The target is a DUF1857-domain-containing protein from Microbotryum, and the binder is an 87-residue minibinder.

Target sequence: MSAAPTSPPSFAATRPINPPGAEPRLTKAEVWKALTIKTREPQEFVPMIRSCKVVKEEGNKITRHVKFGSASSPTTIEECTLYEPTIVYFDMTTAPHGHIINLVSHDPQGELQLTYSFSNGVPTLSKEDVDNVDKANKVIGDLVQHSIDTMRKLHKEGRL

Starting binder sequence: SFLEALFEAMREYLERNYDKFRWFYEEFQGQPEFKKEIFKKIKTDEEVRKFARDILEDFKFFYPESYEDFKDFVKDYLRRRGFDLFR

Co-folded model of the target and the binder:
Amino acid sequence: MSAAPTSPPSFAATRPINPPGAEPRLTKAEVWKALTIKTREPQEFVPMIRSCKVVKEEGNKITRHVKFGSASSPTTIEECTLYEPTIVYFDMTTAPHGHIINLVSHDPQGELQLTYSFSNGVPTLSKEDVDNVDKANKVIGDLVQHSIDTMRKLHKEGRL
Amino acid sequence: SFLEALFEAMREYLERNYDKFRWFYEEFQGQPEFKKEIFKKIKTDEEVRKFARDILEDFKFFYPESYEDFKDFVKDYLRRRGFDLFR
């Protein structure tokens, strides 16, 4: 028998939170608060999420019901685990069983970076797509950038 | 049944390029409780058509470049089995 088919696609993209000229500059605490808002009300950050309802909170864990489409679409159940001030894990306990990480890190100059990683499938991207780094980095990186833009908007609105 | 044929049409199309459509396939074909719930809830041909329209719009959102092909495939698959998606 030949080797098993390759594992499902995975990909991660990073964007700077405070690139040169960014105003206002976001602190680590403000970024974390934005991620906690995103976890409970992701629609503004992630356009593909049409609805979200938190159904349980216990310690640093949140269970949410998400729809990626119309009211007729299935509900995806996500277990979110928050490790303040650094990482949020999103584990889909229903199909498609994706695993997502939102990670706040630092570059060599100490500047904040936001990374989203996807494993066990990357939305809309095939294995061939994720092997095309320029394409995948644009698609997933634009998602990261949109979230950063949303965080900066929230700051301007006094919500962080 | 109409609903059974609809699910099969979608499955056949999506499986032809599973790698591309993985996310959508797993949501609709990989959730047995969802399928079971839909079969309990949807009884009339018109309810099946409404469900199909909703799913086609969801597909269009995720895969706009493949939407017309998907729609035509599902329509033709159903018509060959005596079901009219756009009646």
């Amino acid at each position: 028998m030949s080797a098993a088919p390759t594992s499902p696609p995975s990909f991660a993209a990073t964007r700077p939170i405070n690139p040169p000229g960014a105003e206002p500059r976001l602190t680590k605490a403000e970024v974390w608060k934005a991620l906690t808002i995103k976890t409970r009300e992701p629609q503004e950050f992630v356009p593909m999420i049409r609805s979200c309802k938190v159904v349980k909170e216990e310690g640093n864990k949140i269970t949410r019901h998400v729809k990626f489409g119309s009211a007729s679409s299935p509900t995806t159940i996500e277990e979110c685990t928050l490790y303040e001030p650094t990482i949020v894990y999103f584990d889909m306990t229903t199909a498609p069983h994706g695993h997502i990480i939102n990670l706040v890190s630092h570059d060599p100059q100490g500047e904040l970076q936001l990374t989203y990683s996807f494993s066990n499938g990357v939305p809309t991207l095939s294995k061939e797509d994720v092997d095309n780094v320029d394409k995948a980095n644009k698609v997933i990186g634009d998602l990261v950038q949109h979230s950063i833009d949303t965080m900066r908007k929230l700051h301007k609105e006094g919500r962080l | 049944s109409f609903l059974e044929a609809l699910f099969e049409a979608m499955r056949e199309y999506l499986e032809r390029n599973y790698d591309k459509f993985r996310w959508f396939y797993e949501e609709f074909q990989g959730q047995p409780e969802f399928k079971k719930e839909i079969f309990k809830k949807i009884k009339t041909d018109e309810e099946v058509r409404k469900f199909a329209r909703d799913i086609l719009e969801d597909f269009k959102f995720f895969y706009p470049e493949s939407y017309e092909d998907f729609k035509d495939f599902v329509k033709d698959y159903l018509r060959r089995r005596g079901f009219d998606l756009f009646r």

The structures here, and every verdict that a change raises, lowers or preserves binding, come from computation and not from measurement.

Call the best design so far the reference; at first, that is the starting binder. What happens if we shorten one side chain and swap an aromatic one with E27A + F61M? In the reference, the binder's E27, on helix 1, packs against the target's F68 and P74, while F61, on helix 3, packs against P47 and M48.

Result: the variant is predicted to bind about as well as the reference, which stays in place. A27 now makes only slight contact with the target's P74 and A95, and M61 keeps M48 but not P47. The binder's Q31 also loses its packing on P74. Methionine is flexible and nonpolar, which probably helps it stay against another methionine, though the two edits are not separated here.

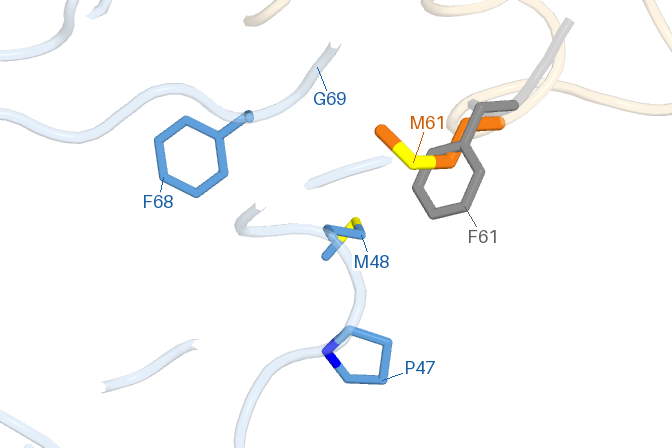
F61M on the binder, with the old side chain in gray, the new one in orange and the target's P47, M48, F68 and G69 in blue. Here and below, any dashes link polar atoms that lie close in one sampled model; some don't hold up in repeat predictions, and the text doesn't count them.

Now take D19L + F62L. The binder's D19, on helix 1, packs on the target's S126 and K127, and its side chain hydrogen-bonds to the backbone of K127. F62, on helix 3, packs on M48 and F68. Can leucine serve in both places?

Result: far worse predicted binding, so the reference is unchanged. The model does not settle on a clear placement for the variant, and no new contacts can be read from it. One likely factor is that leucine has neither the charge nor the hydrogen-bonding groups that aspartate offers beside a lysine, but F62L may matter just as much.

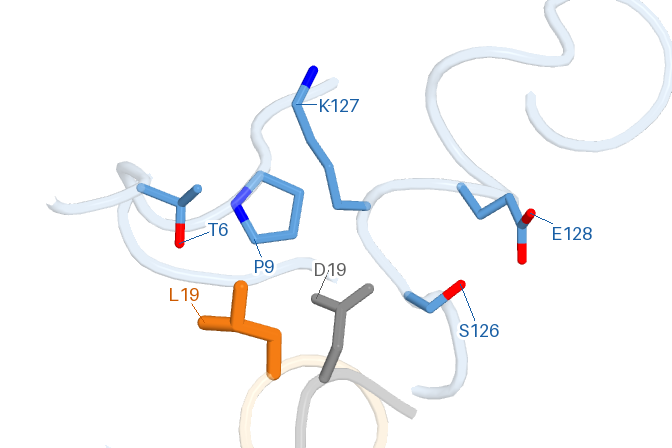
D19L on the binder, near the target's T6, P9, S126, K127 and E128.

What if position 19 carries the opposite charge? The variant is D19K + K20Q. D19 has the contacts just described, and its neighbor K20 lightly touches the target's T124 and S126.

Result: this one is predicted to bind worse, and the reference carries on. K19 keeps only a slight contact with S126, Q20 does the same, and the binder's F62 loses its packing on M48. A lysine facing the target's K127 puts two positive charges near each other, which plausibly accounts for part of the loss.

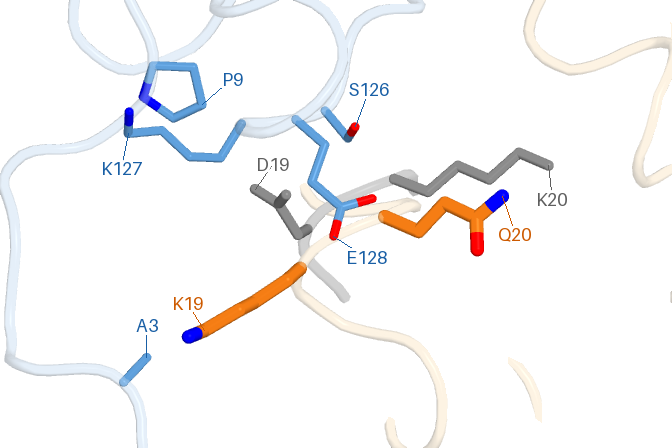
D19K and K20Q on the binder, near the target's A3, P9, S126, K127 and E128.

Suppose the negative charge at 19 is kept on a longer side chain, while three other positions turn nonpolar: D19E + K20L + D54A + D58L. On helix 3, the binder's D54 packs on and hydrogen-bonds to the target's S72. D58 packs on G69 and S70, and hydrogen-bonds to both the side chain and the backbone of S70. D19 and K20 are as before.

Result: predicted binding falls far below the reference, which we keep. The variant's position on the target is uncertain, so its contacts cannot be compared. Alanine and leucine side chains cannot form the hydrogen bonds that D54 and D58 give to the serines, a probable contributor, though four edits arrived together.

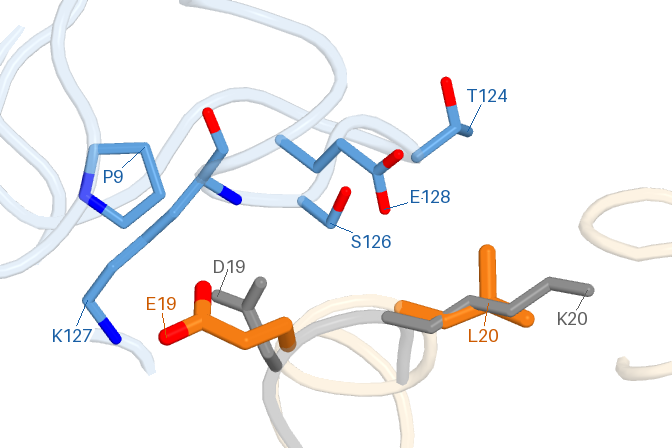
D19E and K20L on the binder, with the variant laid onto the earlier design's pose, near the target's P9, T124, S126, K127 and E128.

Does D19E fare differently in other company? Here it is D19E + E26V. The binder's E26, on helix 1, packs on the target's P96, and D19 still holds S126 and K127.

Result: far worse again by prediction, and the reference remains. There is no dependable placement from which to read contacts. Valine is shorter than glutamate and uncharged, so E26V may be costly, but this pair cannot say which edit does the harm.

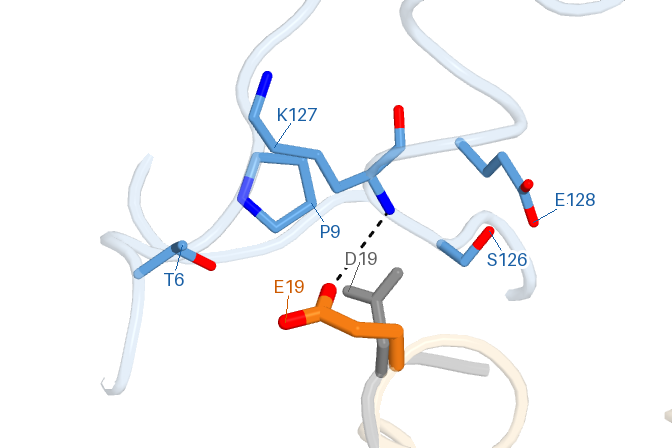
D19E on the binder, near the target's T6, P9, S126, K127 and E128.

Next, a hydroxyl group is added in one place and removed in another: F28Y + Y63F. The binder's F28, on helix 1, packs on the target's S73 and P74; Y63, in a loop, packs on T124. What should such small changes do?

Result: the variant is predicted to bind better and becomes the new reference. Y28 still packs on S73 and P74, and F63 still packs on T124, while Q31 loses its packing on P74 and A95. The listed contacts do not explain the gain, and it belongs to the pair rather than to either edit.

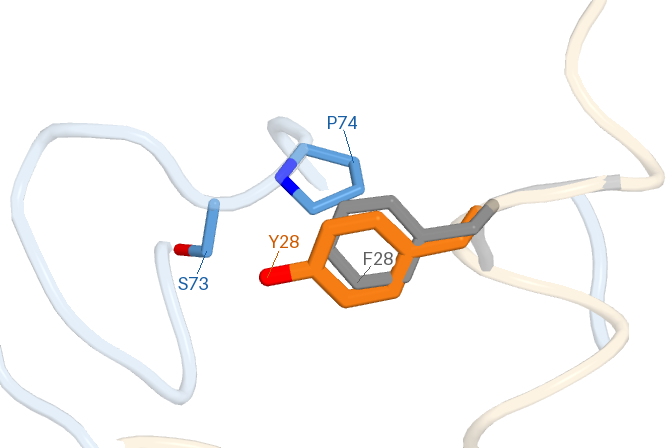
F28Y on the binder, against the target's S73 and P74.

From this reference, consider K20Q + Y28F + Q31L + F61L. K20 lightly touches the target's T124 and S126, Y28 packs on S73 and P74, and F61 packs on M48. Q31, in the loop after helix 1, hydrogen-bonds through its side chain to the backbone of A95. Does the interface tolerate all four?

Result: predicted binding is far worse, and the reference holds. The model leaves the variant's placement unclear. Leucine's side chain cannot replace the hydrogen bond from Q31, which may be one cause among several.

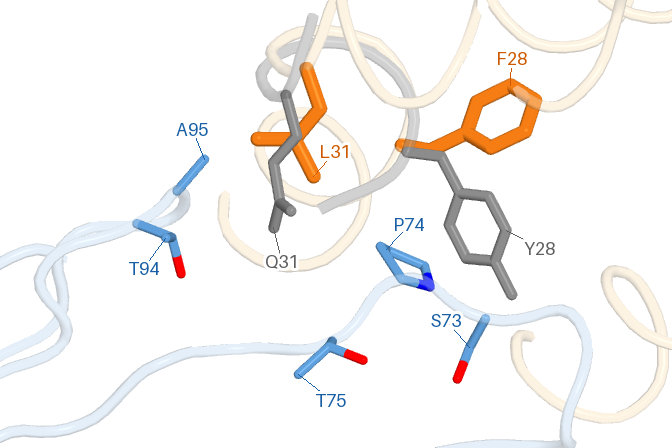
Q31L and Y28F on the binder, near the target's S73, P74, T75, T94 and A95.

Is the charge at position 27 needed? Try D19E + E27Q. In the reference, E27 hydrogen-bonds to the target's T76, and D19 keeps its contacts with S126 and K127.

Result: no real change is predicted, and the reference is kept. Q27 retains the hydrogen bond to T76 and adds packing on P96. E19 gives up S126 and K127 for a hydrogen bond to T6, and the binder's W23 loses contact with G121. Glutamine is close to glutamate in size and still polar, which likely makes that edit a mild one.

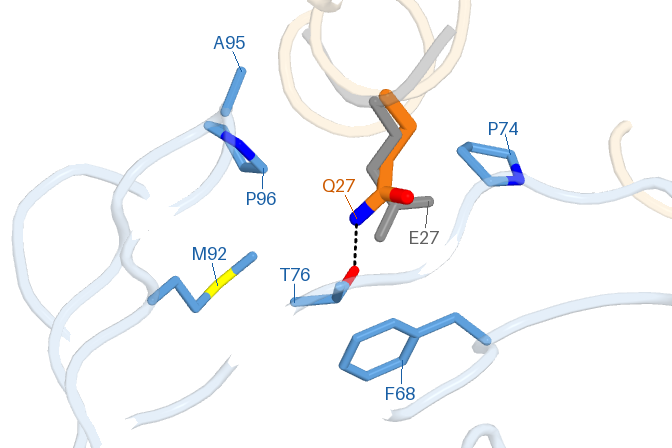
E27Q on the binder, near the target's F68, P74, T76, M92, A95 and P96.

What about a large aromatic at 27, with three more edits around it? The variant is R22K + E27Y + F51Y + F63W. The binder's R22 packs on the target's P8 and hydrogen-bonds to N120; E27 bonds to T76; F51 packs on S72; F63 packs on T124.

Result: the prediction is worse binding, so the reference does not move. Y27 makes many contacts, packing on F68, S73 and P74 and hydrogen-bonding to S73 and to the backbone of F68 and P74. Y51 and W63 keep their old partners, and Q31 packs on P74 and A95. Yet K22 only grazes P9, D19 loses S126 and its hydrogen bond to K127, and W23 loses M92. Those losses may outweigh the new contacts.

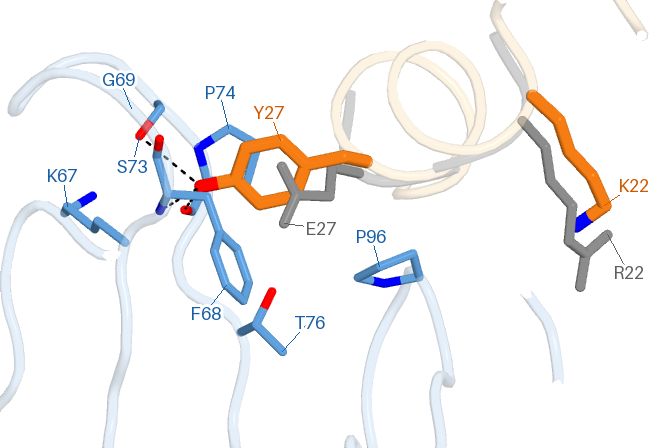
E27Y and R22K on the binder, near the target's K67, F68, G69, S73, P74, T76 and P96.

Can helix 1 give up charge at several points? This variant is D19N + R22K + E26A + F61I. D19 holds the target's S126 and K127, R22 holds P8 and N120, E26 packs on P96, and F61 packs on M48.

Result: far worse is the prediction, and the reference survives. No trustworthy set of new contacts emerges. Asparagine is nearly the size of aspartate but lacks its negative charge, so a weaker attraction to K127 is one plausible part of the loss.

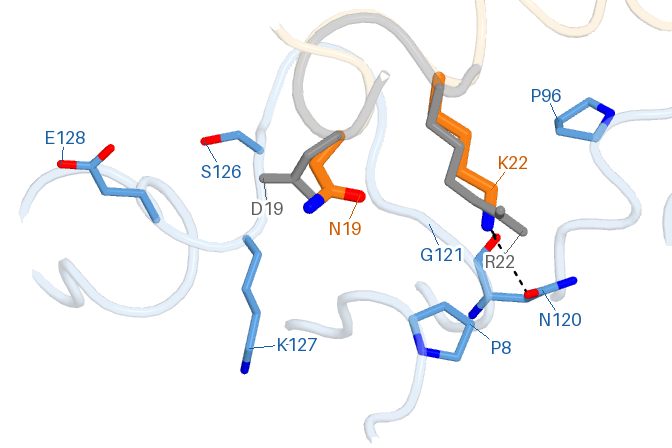
D19N and R22K on the binder, near the target's P8, P96, N120, G121, S126, K127 and E128.

Put tyrosine at 27 again, this time as E27Y + D58E. E27 bonds to the target's T76, while D58 packs on G69 and S70 and hydrogen-bonds to S70. Is one extra carbon at 58 important?

Result: the two designs are predicted to bind about equally, and the reference stays. Y27 packs on F68, S73 and P74 and bonds to the backbone of F68 and P74. E58 keeps only G69. Nearby, D54 exchanges its contacts with S72 for a hydrogen bond to S70, F34 gains packing on S72, and Q31 packs on A95 but loses its hydrogen bond there. The tyrosine's contacts may be offsetting what the longer acid gives up.

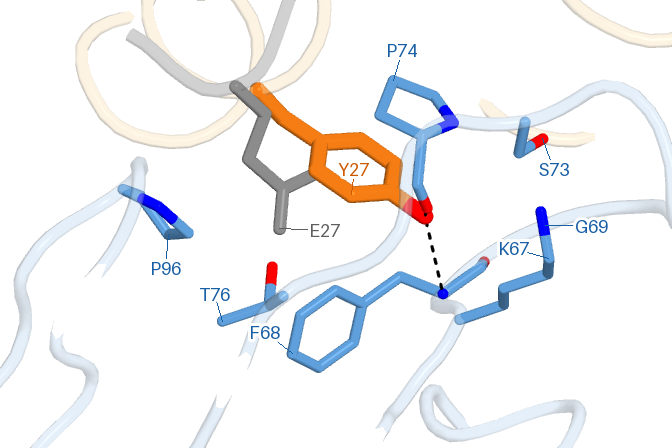
E27Y on the binder, near the target's K67, F68, G69, S73, P74, T76 and P96.

Consider K20Y + E26V. K20 has only its light touch on the target's T124 and S126, and E26 packs on P96. What do an added aromatic and a lost charge do together?

Result: predicted binding is far worse, and the reference continues. The modelled placement is too uncertain to show what Y20 and V26 touch. The bulk of tyrosine and the shortness of valine are both possible causes, and nothing here separates them.

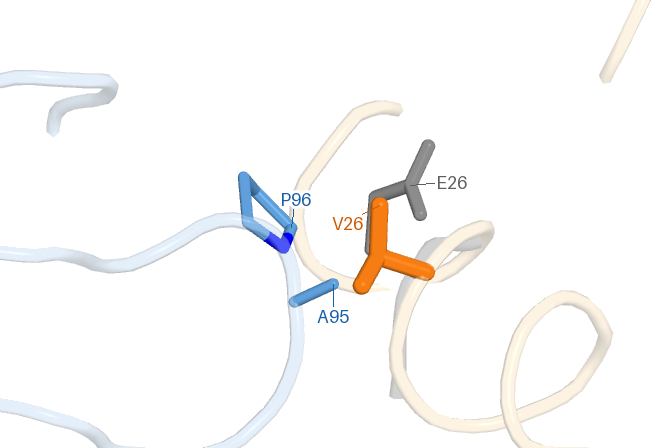
E26V on the binder, near the target's A95 and P96.

How would a small polar residue do at 26, and an acid at 62? The variant is E26S + F62D. E26 packs on the target's P96; F62 packs on M48, F68 and T124.

Result: it comes out worse in the prediction, leaving the reference as it was. S26 packs on A95 and P96, so contact there is not lost. D62, however, only brushes T124, and E27 loses its hydrogen bond to T76, though F61 gains P47. A charged side chain is a poor match for M48 and F68, which probably explains at least some of the drop.

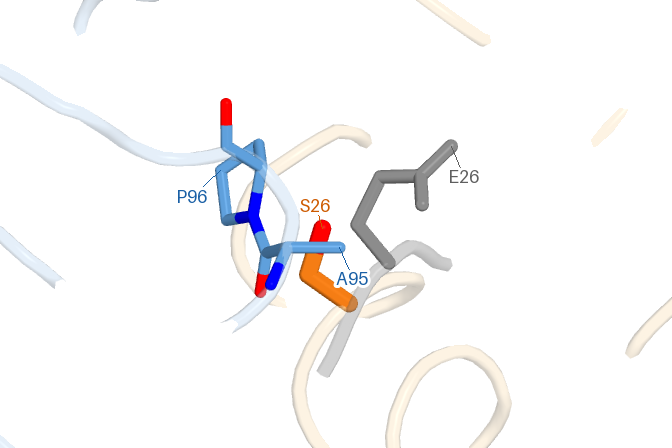
E26S on the binder, near the target's A95 and P96.

Now two leucines on helix 1: E27L + Q29L. E27 hydrogen-bonds to the target's T76; Q29 has no steady contact with the target. Is a hydrogen bond worth trading for a nonpolar side chain?

Result: better binding is predicted, and this variant becomes the reference. L27 packs on F68, P74 and P96, giving up the bond to T76. L29 still has no steady contact, and F62 loses T124. Leucine's nonpolar surface suits a phenylalanine and two prolines, a likely source of the gain, although Q29L was not tested apart.

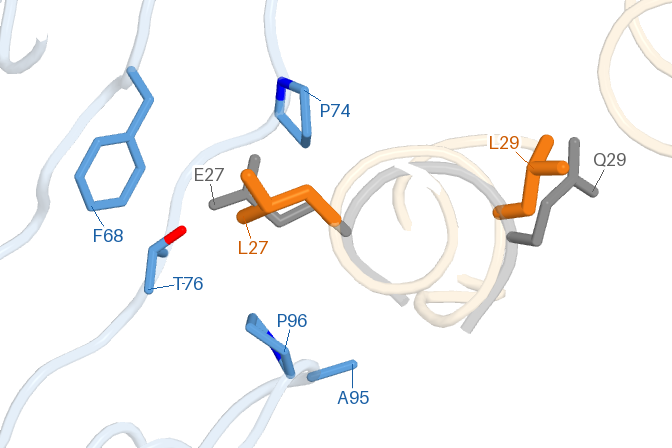
E27L and Q29L on the binder, near the target's F68, P74, T76, A95 and P96.

Four edits follow: F21V + R22Q + I55V + F61M. The binder's F21 and I55 have no steady contact with the target. R22 packs on P8, and F61 packs on P47 and M48. Does methionine at 61 behave as it did at the outset?

Result: the variant is predicted to bind better than the reference and replaces it. M61 packs on M48 and G69, while Q22 lightly touches P9, N120 and G121. D19 loses S126 and its side-chain bond to K127, but now hydrogen-bonds backbone to backbone with K127. Q31 gains a bond to the backbone of T75, and F63 gains packing on L125. These added contacts may help, but no single edit can be credited.

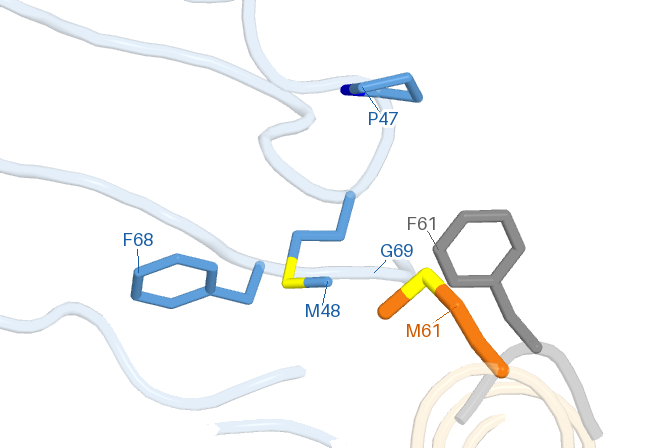
F61M on the binder, near the target's P47, M48, F68 and G69.

What of edits away from the interface? In Y13F + F86Y, a hydroxyl leaves helix 1 and another appears in a loop near the end of the chain. Neither old residue has a steady contact with the target.

Result: binding is predicted to be essentially unchanged, so the reference stays. F13 and Y86 do not touch the target steadily either, which fits the flat outcome.

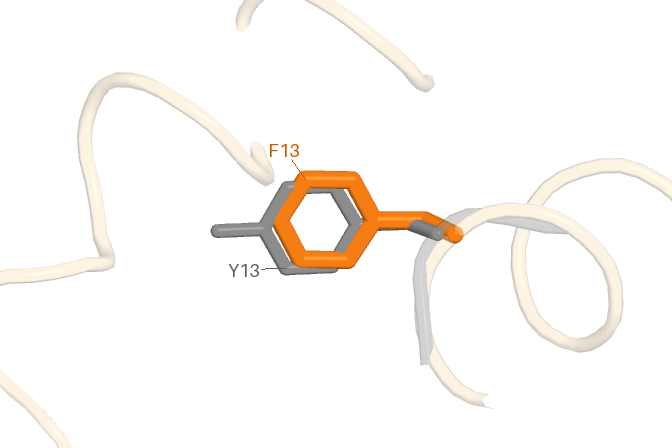
Y13F on the binder, with no target residue close enough to be drawn.

How particular is the site about side-chain shape? E26D + L27I keeps the charge at 26 and the nonpolar character at 27. E26 packs on the target's P96, and L27 packs on F68, P74 and P96.

Result: worse, according to the prediction, and the reference is retained. D26 packs on A95 and P96, but I27 keeps only F68 and P74. Elsewhere Q31 loses its bond to T75, M61 loses G69, and F63 loses L125. Isoleucine is as nonpolar as leucine but differently branched, which may be why it misses P96; the shorter acid could also contribute.

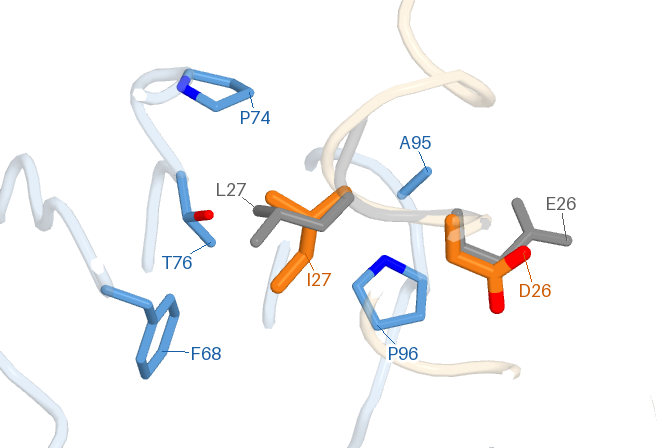
L27I and E26D on the binder, near the target's F68, P74, T76, A95 and P96.

Finally, Q31L + F34Y. Q31 hydrogen-bonds to the backbone of the target's T75 and A95, and F34, on helix 2, packs on S73 and P74. Will a nonpolar side chain at 31 and a hydroxyl at 34 balance out?

Result: the variant is predicted to bind worse, and the reference stands. L31 packs on T94, but both of the hydrogen bonds from Q31 are gone. Y34 keeps S73 and P74 and adds a hydrogen bond to the backbone of S72. Since leucine's side chain cannot hydrogen-bond, the loss at 31 is the likelier cause, though the pair does not prove it.

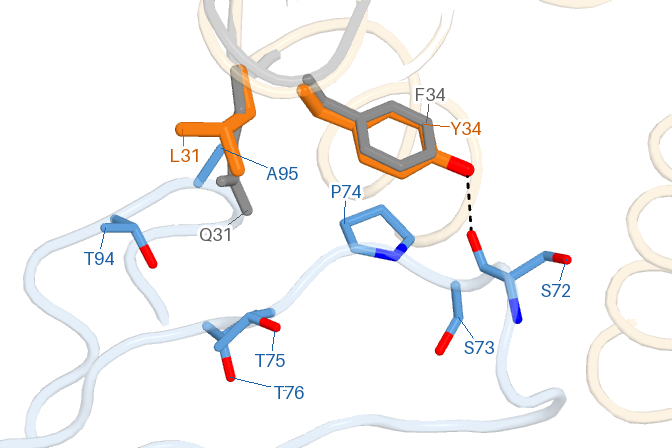
Q31L and F34Y on the binder, near the target's S72, S73, P74, T75, T76, T94 and A95.

The best design overall is therefore the one that gained F21V + R22Q + I55V + F61M, on top of F28Y + Y63F and E27L + Q29L. It is predicted to bind far better than the starting binder.

Final binder sequence: SFLEALFEAMREYLERNYDKVQWFYELYLGQPEFKKEIFKKIKTDEEVRKFARDVLEDFKMFFPESYEDFKDFVKDYLRRRGFDLFR

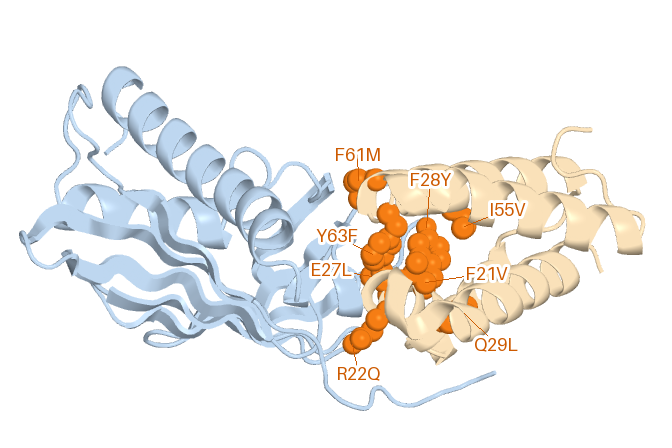
The whole final complex, with the target in pale blue, the binder in pale orange and the side chains that differ from the start shown as orange spheres.

So what does this target want from a binder? The predictions favor a nonpolar center with polar contacts around it. At 27, leucine facing the target's F68, P74 and P96 looks best; alanine, glutamine and tyrosine each appear in a variant that holds level, and isoleucine appears only in a losing pair. W23 and F62 cover neighboring nonpolar surface, and both replacements of F62, leucine and aspartate, come in losing variants. Methionine suits 61, against M48, while leucine and isoleucine there appear only in heavy losses with other edits.

Around that center, the predictions favor keeping Q31 for its hydrogen bonds to the target's backbone, since both variants with leucine there lose. They also favor short acids at 54 and 58, facing S70 and S72, although D58E sits in one variant that holds level. An acid at 19 suits K127: lysine, leucine and asparagine all appear in losses, while glutamate has a mixed record. E26 is best left alone, as every variant that changes it loses, though never as a single edit. Tyrosine at 28 and phenylalanine at 63 arrived together in a gain whose cause the contacts leave open.

What to avoid, then, is positive charge facing K127, charge against M48 and F68, and nonpolar side chains where the target's backbone or serines offer hydrogen bonds.